# Reshaping a nanobody against an AsnC/Lrp domain

The target is a transcription regulator AsnC/Lrp ligand binding domain-containing protein, or possibly one domain of it: MFCALYSVSTAYILINSDLGTDASIIEYLNKTLSEEKDIQFEVHGVYGVYDIIVKLTSENGETLRGIITNKVRKIDHVQSTLTMMVIDEQDKS

The starting binder is a nanobody: QLQLVESGGGLVQAGGSMRLSCAASRNIDGYYVGWHRQAPGKQRELVAKIFREFPTYADSVKGRFTISRDNTKNTVYLQMNSLKVEDTAVYYCAAYSRSIYRIYWGQGTQVTVSS

Structure prediction before any mutation:
Amino acid sequence: MFCALYSVSTAYILINSDLGTDASIIEYLNKTLSEEKDIQFEVHGVYGVYDIIVKLTSENGETLRGIITNKVRKIDHVQSTLTMMVIDEQDKS
Amino acid sequence: QLQLVESGGGLVQAGGSMRLSCAASRNIDGYYVGWHRQAPGKQRELVAKIFREFPTYADSVKGRFTISRDNTKNTVYLQMNSLKVEDTAVYYCAAYSRSIYRIYWGQGTQVTVSS
């Protein structure tokens, strides 16, 4: 029996969107991310330099990277993203 | 109904500067206001937008363009510096209200950058 290594990976993604598209992007993210079984997520509209903030949490860092690359960065009407990986998330839930 | 009127466009030499104005018919504090441009044969693209004190820019104009607003005049400005021939386009002002999910467009102003 293997001793499992547990690490919780958390990423924050800031999204800058085309004018008037933030609501549809948020709706898409909520639907798409809710279909992912190995993650927790939060999606919020914000105002500031960026329009949307996404928090992703998973025990599988490869899953996070795949979601960011394939589900977040490829959204239509996204102008730019900034991804921040949380440091020292080991042993946190 | 919100009306937007652009002004300040015209002919300018490459390397030059120009300021566009977008005058709104009423208070725009709760609106996102943006500048879009459309060059001949190309799709309309967002250049810059501002919500309250928070501006955002397309990569192609960062460091050259500055969006700002004056709420006492219900006006948003686009300061364009270091202009390039590829900045030639019709520039449109747009305002978006998240509370009513409605976007309003101005009629556009031509900017022509000659070499």
């Amino acid at each position: 029996m293997f001793c499992a290594l547990y690490s919780v990976s958390t990423a924050y993604i800031l999204i800058n969107s085309d004018l008037g598209t933030d609501a549809s992007i948020i709706e898409y993210l909520n639907k798409t991310l809710s279909e992912e079984k190995d993650i927790q997520f939060e999606v919020h509209g914000v105002y500031g330099v960026y329009d949307i903030i996404v928090k992703l949490t998973s025990e599988n860092g490869e899953t996070l990277r795949g979601i960011i690359t394939n589900k977040v960065r490829k959204i239509d009407h996204v102008q730019s993203t900034l991804t921040m990986m949380v440091i020292d998330e080991q042993d946190k839930s | 109904q919100l009306q937007l009127v652009e002004s300040g466009g015209g002919l300018v030499q490459a390397g030059g500067s120009m300021r566009l104005s977008c005058a709104a018919s009423r208070n725009i504090d709760g609106y996102y206001v943006g500048w879009h441009r459309q060059a001949p044969g190309k799709q309309r693209e967002l250049v810059a937008k501002i919500f309250r004190e928070f501006p955002t820019y397309a990569d192609s104009v960062k460091g050259r363009f500055t969006i700002s607003r004056d709420n006492t005049k219900n006006t948003v400005y686009l300061q364009m510096n270091s202009l390039k021939v590829e900045d030639t386009a019709v520039y449109y002002c747009a305002a978006y209200s998240r509370s009513i999910y409605r976007i309003y467009w101005g009629q556009g102003t031509q900017v022509t950058v000659s070499s």

The target's site comprises loop residues Asp18 to Gly20 and Val46 to Tyr50, helical Asp22 and Ala23, and strand residues Asn16, Ser17, Asp51, Gln79 and Ser80. Numbering is sequential along each chain and follows no antibody scheme. All structures and outcomes here are computed predictions, not laboratory measurements.

## 1. Ala94Leu + Arg98His + Ile103Leu

In the binder's CDR3 loop, Ala94 grazes target Leu19, Ile103 rests against it, and Arg98 forms a salt bridge with target Asp22. What happens when all three change?

The mutant shows a predicted loss and has no reliable docked position. Removing the arginine's charge may contribute, but the changes cannot be separated.

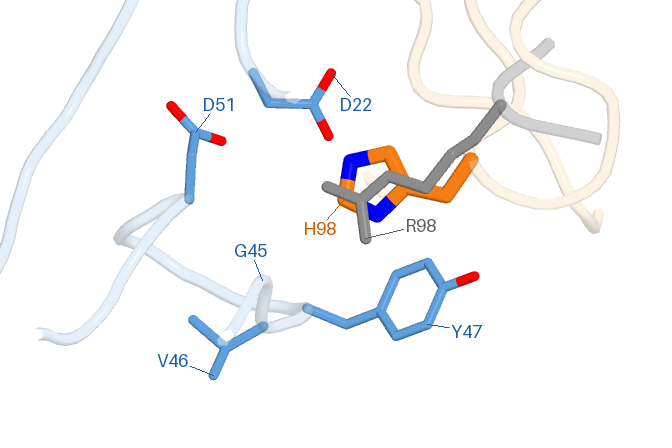
Arg98His near target Asp22, Tyr47 and Asp51, with the old side chain gray, the new one orange and target residues blue. Dashes in these pictures mark polar contacts in a single prediction; a bond that most other predictions lack is treated as absent in the text.

## 2. Tyr101Leu

CDR3's Tyr101 lies against target Ala23. Can leucine take its place?

Predicted binding holds level, and the starting design remains the running best. Leucine only brushes Ala23, suggesting that close packing by a ring is dispensable here.

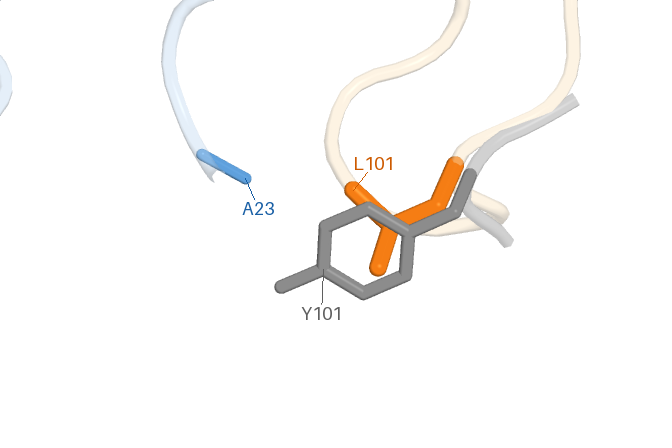
Tyr101Leu beside target Ala23.

## 3. Arg98Tyr + Ile100Thr

Binder Arg98 pairs with target Asp22, while nearby Ile100 of CDR3 has no steady partner. How do two neutral, polar replacements fare?

They bring a predicted loss, with no dependable placement. Tyrosine cannot form a salt bridge, a plausible cause, though the threonine may also matter.

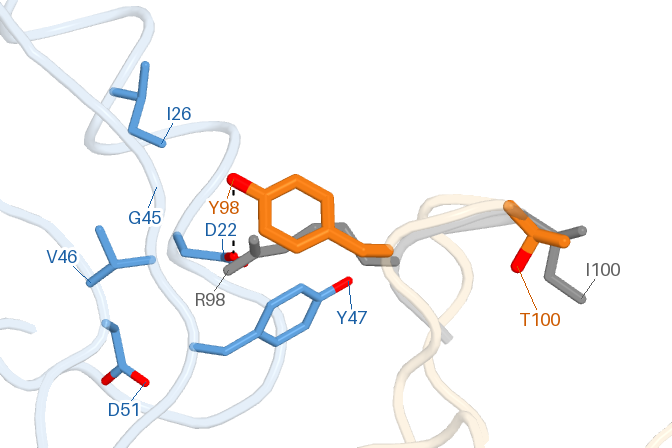
Arg98Tyr + Ile100Thr with target Asp22, Ile26, Tyr47 and Asp51.

## 4. Tyr96Leu

CDR3's Tyr96 covers target Leu19 and Gly20 and hydrogen-bonds to target Asp22. What does leucine do here?

A predicted loss follows, and the binder's position becomes uncertain. Leucine has neither the flat ring nor the hydroxyl, so it probably gives up both packing and a hydrogen bond.

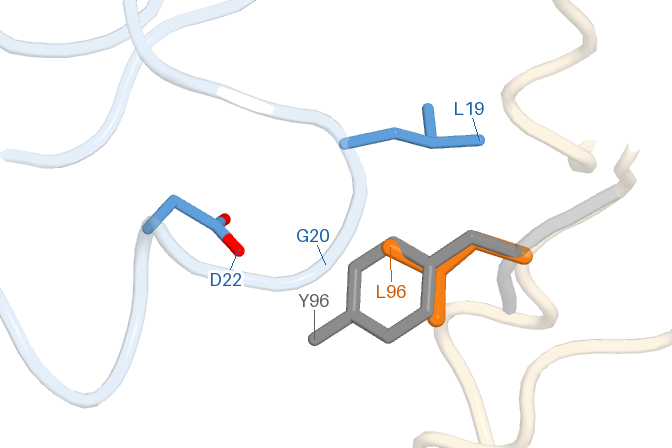
Tyr96Leu, overlaid on the earlier pose, with target Leu19, Gly20 and Asp22.

## 5. Arg52Lys + Arg98Ser

CDR2's Arg52 makes no lasting target contact, whereas Arg98 bridges to target Asp22. What if both are shortened?

The result is a predicted loss without a trustworthy complex. Serine's lack of reach and charge is a likely explanation, although neither change is tested alone.

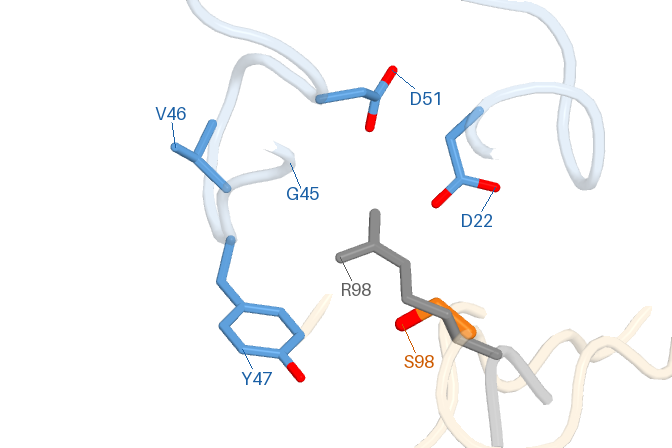
Arg98Ser with target Asp22, Val46, Tyr47 and Asp51.

## 6. Phe51Val

CDR2's Phe51 leans on target Tyr47. What comes of trading its ring for a small, branched side chain?

This is a predicted gain, and the mutant becomes the running best. Valine only skims target Gly48 and Asp51, but binder Arg52 now meets Tyr47, while binder Thr56 leaves target Asn16. The smaller residue may let the loop settle differently.

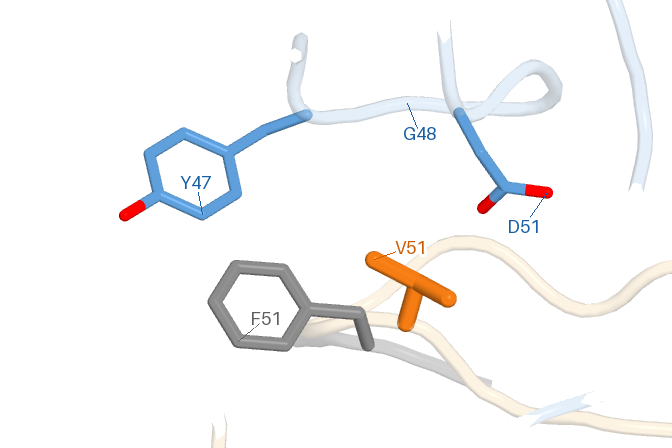
Phe51Val with target Tyr47, Gly48 and Asp51.

## 7. Val51Trp + Tyr101Lys + Arg102Glu

Binder Val51 skims target Gly48 and Asp51, Tyr101 meets target Ala23, and CDR3's Arg102 has no stable contact. What do a large ring and two altered charges bring?

Predicted binding is about the same, so none is kept. Trp51 takes over from binder Arg52 against target Tyr47, and Lys101 lies against Ala23. Binder Arg98 adds packing with target Asp22 and Tyr47 and a hydrogen bond to the backbone of target Val46. Helpful and harmful changes may be cancelling.

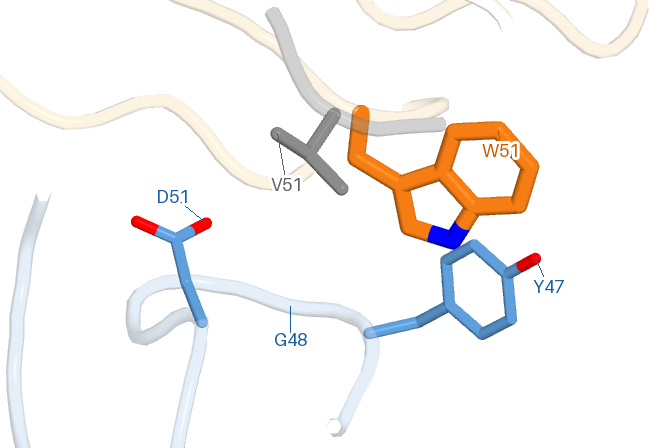
Val51Trp with target Tyr47, Gly48 and Asp51.

## 8. Tyr101Lys

What if binder Tyr101, which sits against target Ala23, becomes lysine on its own?

Alone, it gives a predicted loss and no settled pose. Since leucine is tolerated, this spot may prefer an uncharged neighbor for alanine's methyl group, with the previous mutant's other changes compensating for lysine.

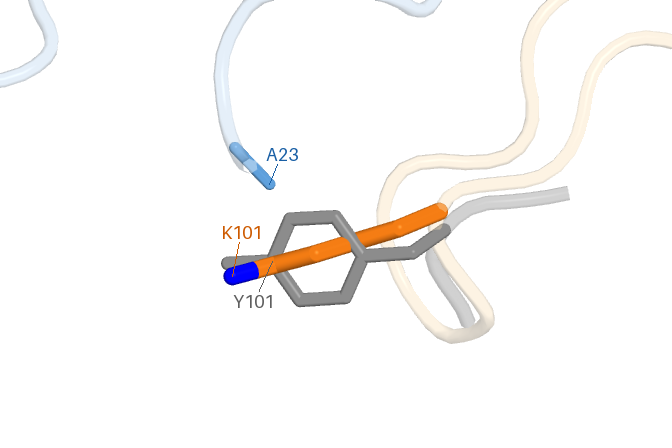
Tyr101Lys, overlaid on the earlier pose, beside target Ala23.

## 9. Arg98Lys

Binder Arg98 still forms its salt bridge with target Asp22. Is lysine, also positive, an equivalent?

Here the swap is a predicted loss, with no reliable placement. Charge alone seems insufficient in this setting, perhaps because arginine's longer, forked end reaches Asp22 more easily.

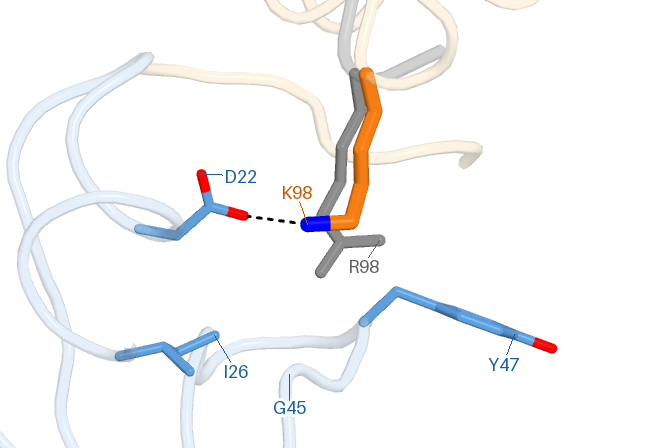
Arg98Lys with target Asp22, Ile26, Gly45 and Tyr47.

## 10. Ala58Gly

CDR2's Ala58 lightly touches target Gln79. Does its methyl group matter?

The prediction is essentially unchanged, and alanine stays. Glycine makes no steady contact, so that touch probably contributes little.

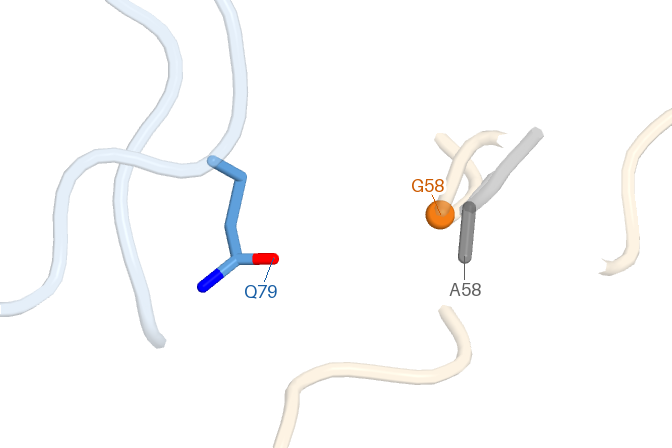
Ala58Gly near target Gln79.

## 11. Val51Phe + Thr56Asn + Ile100Asp

In the binder, Val51 grazes target Gly48 and Asp51, Thr56 rests on target Val49, and Ile100 has no regular partner. What follows from restoring phenylalanine while making the other two more polar?

The predicted loss is large, and the docking is uncertain. Asparagine may suit nonpolar Val49 poorly, or aspartate may be repelled by this acidic site, but no single change can be blamed.

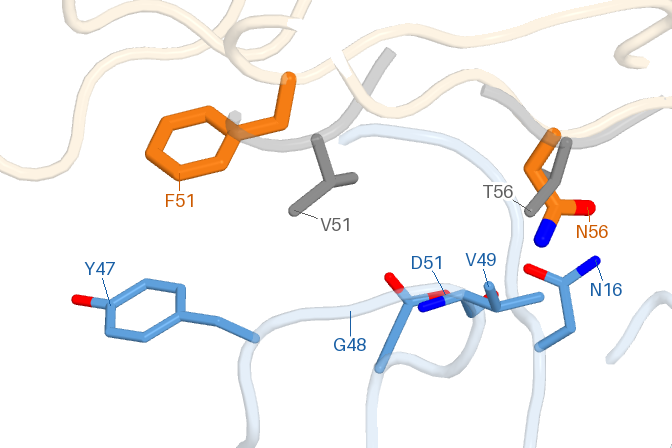
Thr56Asn + Val51Phe, overlaid on the earlier pose, with target Asn16, Tyr47 and Val49.

## 12. Arg98Phe

Can an aromatic ring replace binder Arg98 and its ionic link to target Asp22?

Phenylalanine produces a large predicted loss and no convincing pose. A nonpolar ring offers a carboxylate neither an opposite charge nor a hydrogen bond, which likely explains the drop.

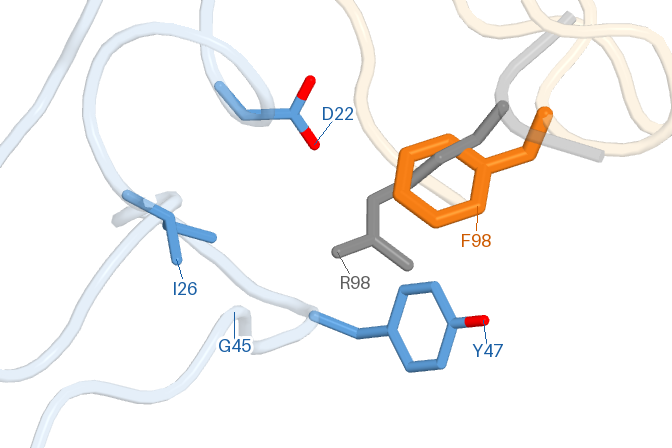
Arg98Phe, overlaid on the earlier pose, with target Asp22, Ile26 and Tyr47.

## 13. Tyr32Ser + Ala94Gly

CDR1's Tyr32 presses on target Leu19 and Tyr47, and CDR3's Ala94 just reaches Leu19. What happens when both shrink?

Together they yield a predicted gain and join the running best. Both new residues only brush Leu19, but the binder's framework Trp105 now packs against it. Binder Phe54 reaches Tyr47, and Arg98 hydrogen-bonds to the backbone of target Val46. Removing bulk may let these neighbors close in, though neither change can be credited alone.

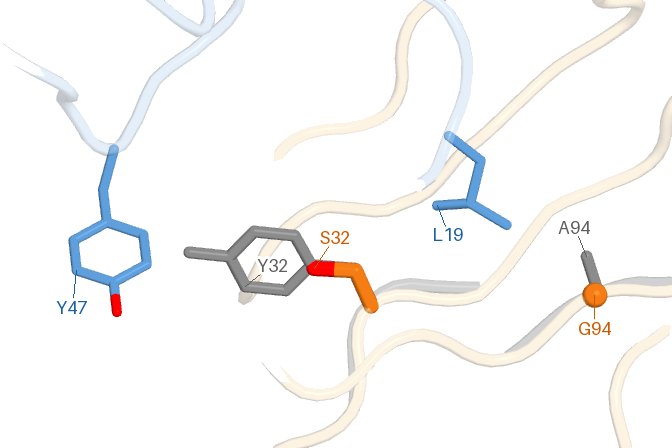
Tyr32Ser + Ala94Gly with target Leu19 and Tyr47.

## 14. Arg98Leu

Binder Arg98 now bridges to target Asp22, bonds to the backbones of target Val46 and Asp51, and lies along target Tyr47. How does leucine compare?

It registers a predicted loss. Leucine keeps only a faint touch on Tyr47. Binder Tyr96 also loses its hold on Asp22, and binder Lys49 its bond to target Asn16, suggesting that position 98 steadies the wider interface.

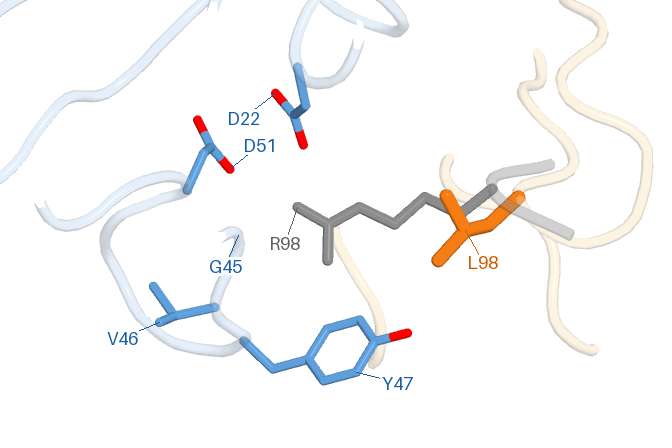
Arg98Leu with target Asp22, Val46, Tyr47 and Asp51.

## 15. Tyr96Phe + Arg98Leu

Binder Tyr96 covers target Leu19, Gly20 and Asp22, and both it and Arg98 make polar bonds to Asp22. What if both become nonpolar?

A large predicted loss results, leaving no credible pose. The drop exceeds that of Arg98Leu alone, which suggests that the tyrosine's hydroxyl matters, at least once arginine is gone.

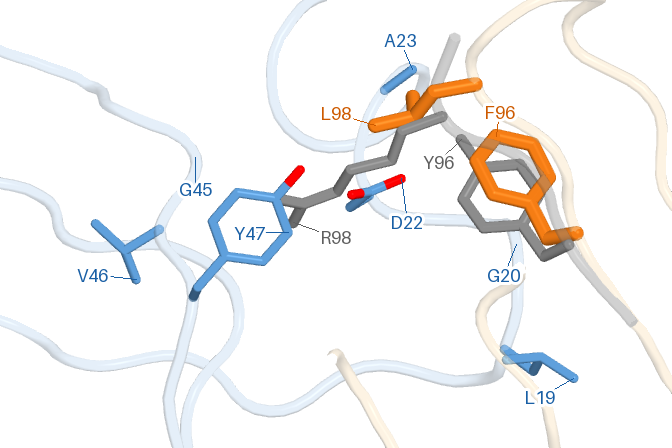
Tyr96Phe + Arg98Leu, overlaid on the earlier pose, with target Leu19, Gly20, Asp22 and Tyr47.

## 16. Val51Trp + Pro55Thr + Thr56Ile

In CDR2, Val51 now contacts target Tyr47, Pro55 grazes target Val49, and Thr56 hydrogen-bonds to that valine's backbone. What does remodelling all three do?

The mutant earns a predicted gain and becomes the running best. Trp51 covers target Tyr47 and Gly48, Ile56 nestles against target Asn16, Val49 and Tyr50, and Thr55 stays marginal. Binder Lys49 picks up a bond to the Val49 backbone, while binder Arg52 and Phe54 leave Tyr47, and Phe54 also leaves Gly48. Broader nonpolar packing plausibly helps, though each change's share is unknown.

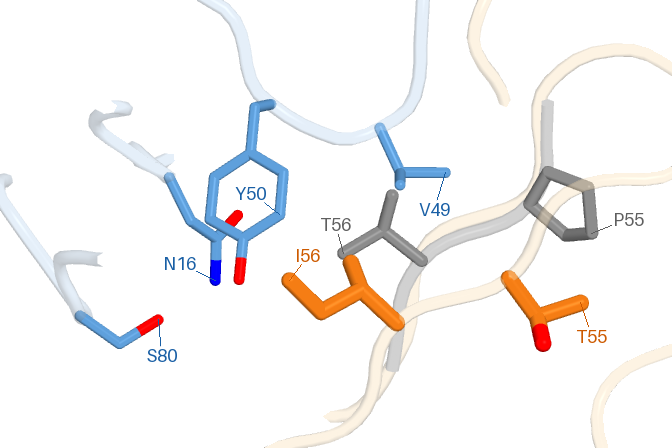
Thr56Ile + Pro55Thr with target Asn16, Val49, Tyr50 and Ser80.

## 17. Trp51Leu + Phe54Met + Tyr96Asn

Binder Trp51 covers target Tyr47 and Gly48, Phe54 meets target Val49, and Tyr96 engages target Gly20 and Asp22. Can side chains without rings do these jobs?

The outcome is a large predicted loss with no secure placement. Reduced packing is a likely cause, and the earlier Tyr96Leu result makes position 96 one suspect.

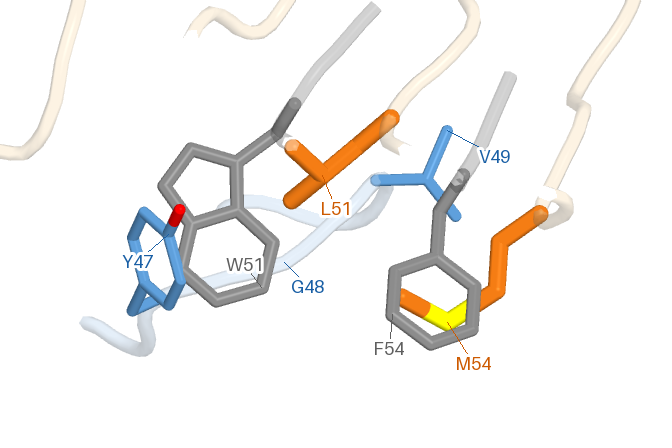
Trp51Leu + Phe54Met with target Tyr47, Gly48 and Val49.

## 18. Arg98Lys

In the running best, Arg98 bonds to the backbone of target Val46 and lies along target Tyr47, but no longer bridges to target Asp22. How does lysine fare in these surroundings?

This time it delivers a predicted gain and is kept. Lys98 retains both contacts, adds a bond to the backbone of target Tyr50, and forms a salt bridge with target Asp51. The changes adopted since mutant 9 have probably positioned it where a compact charged tip fits better than arginine's broad one.

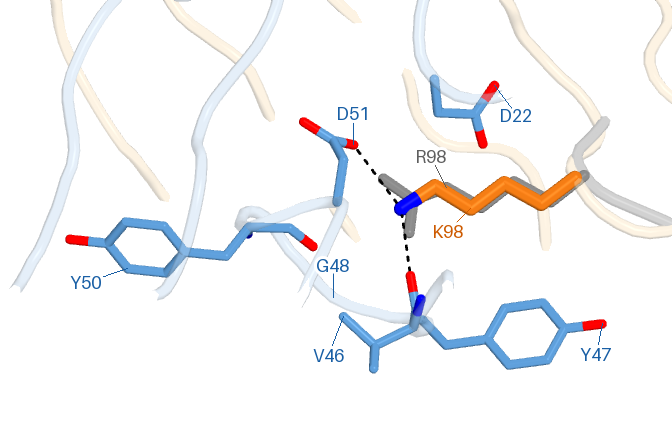
Arg98Lys with target Asp22, Val46, Tyr47, Tyr50 and Asp51.

## What this target wants

The overall best, a large predicted gain over the start, carries Tyr32Ser + Phe51Trp + Pro55Thr + Thr56Ile + Ala94Gly + Arg98Lys: QLQLVESGGGLVQAGGSMRLSCAASRNIDGYSVGWHRQAPGKQRELVAKIWREFTIYADSVKGRFTISRDNTKNTVYLQMNSLKVEDTAVYYCGAYSKSIYRIYWGQGTQVTVSS

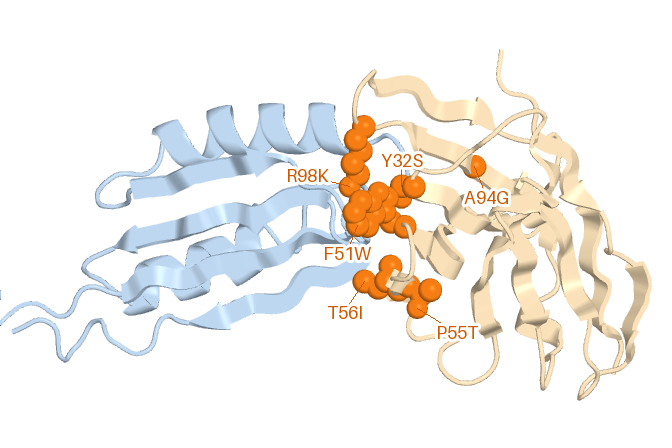
The final complex, with the target pale blue, the binder pale orange and side chains that differ from the start as orange spheres.

The predictions favor a positive, hydrogen-bonding side chain at binder position 98: arginine while it pairs with target Asp22, lysine once it can reach target Asp51. They also favor Tyr96, whose ring and hydroxyl engage target Gly20 and Asp22. Binder Lys49, never varied, ties together target Asn16, Ser17, Val49 and Asp51.

Around these polar anchors, the favored design has nonpolar Trp51, Phe54 and Ile56 over the target's loop from Tyr47 to Tyr50. Binder His36, Ile103 and Trp105 surround target Leu19, with small residues at 32 and 94 apparently making room.

The predictions argue against neutral residues at 98, replacing Tyr96, or introducing lysine alone at 101 beside target Ala23. They also favor revisiting a rejected change once its surroundings have shifted.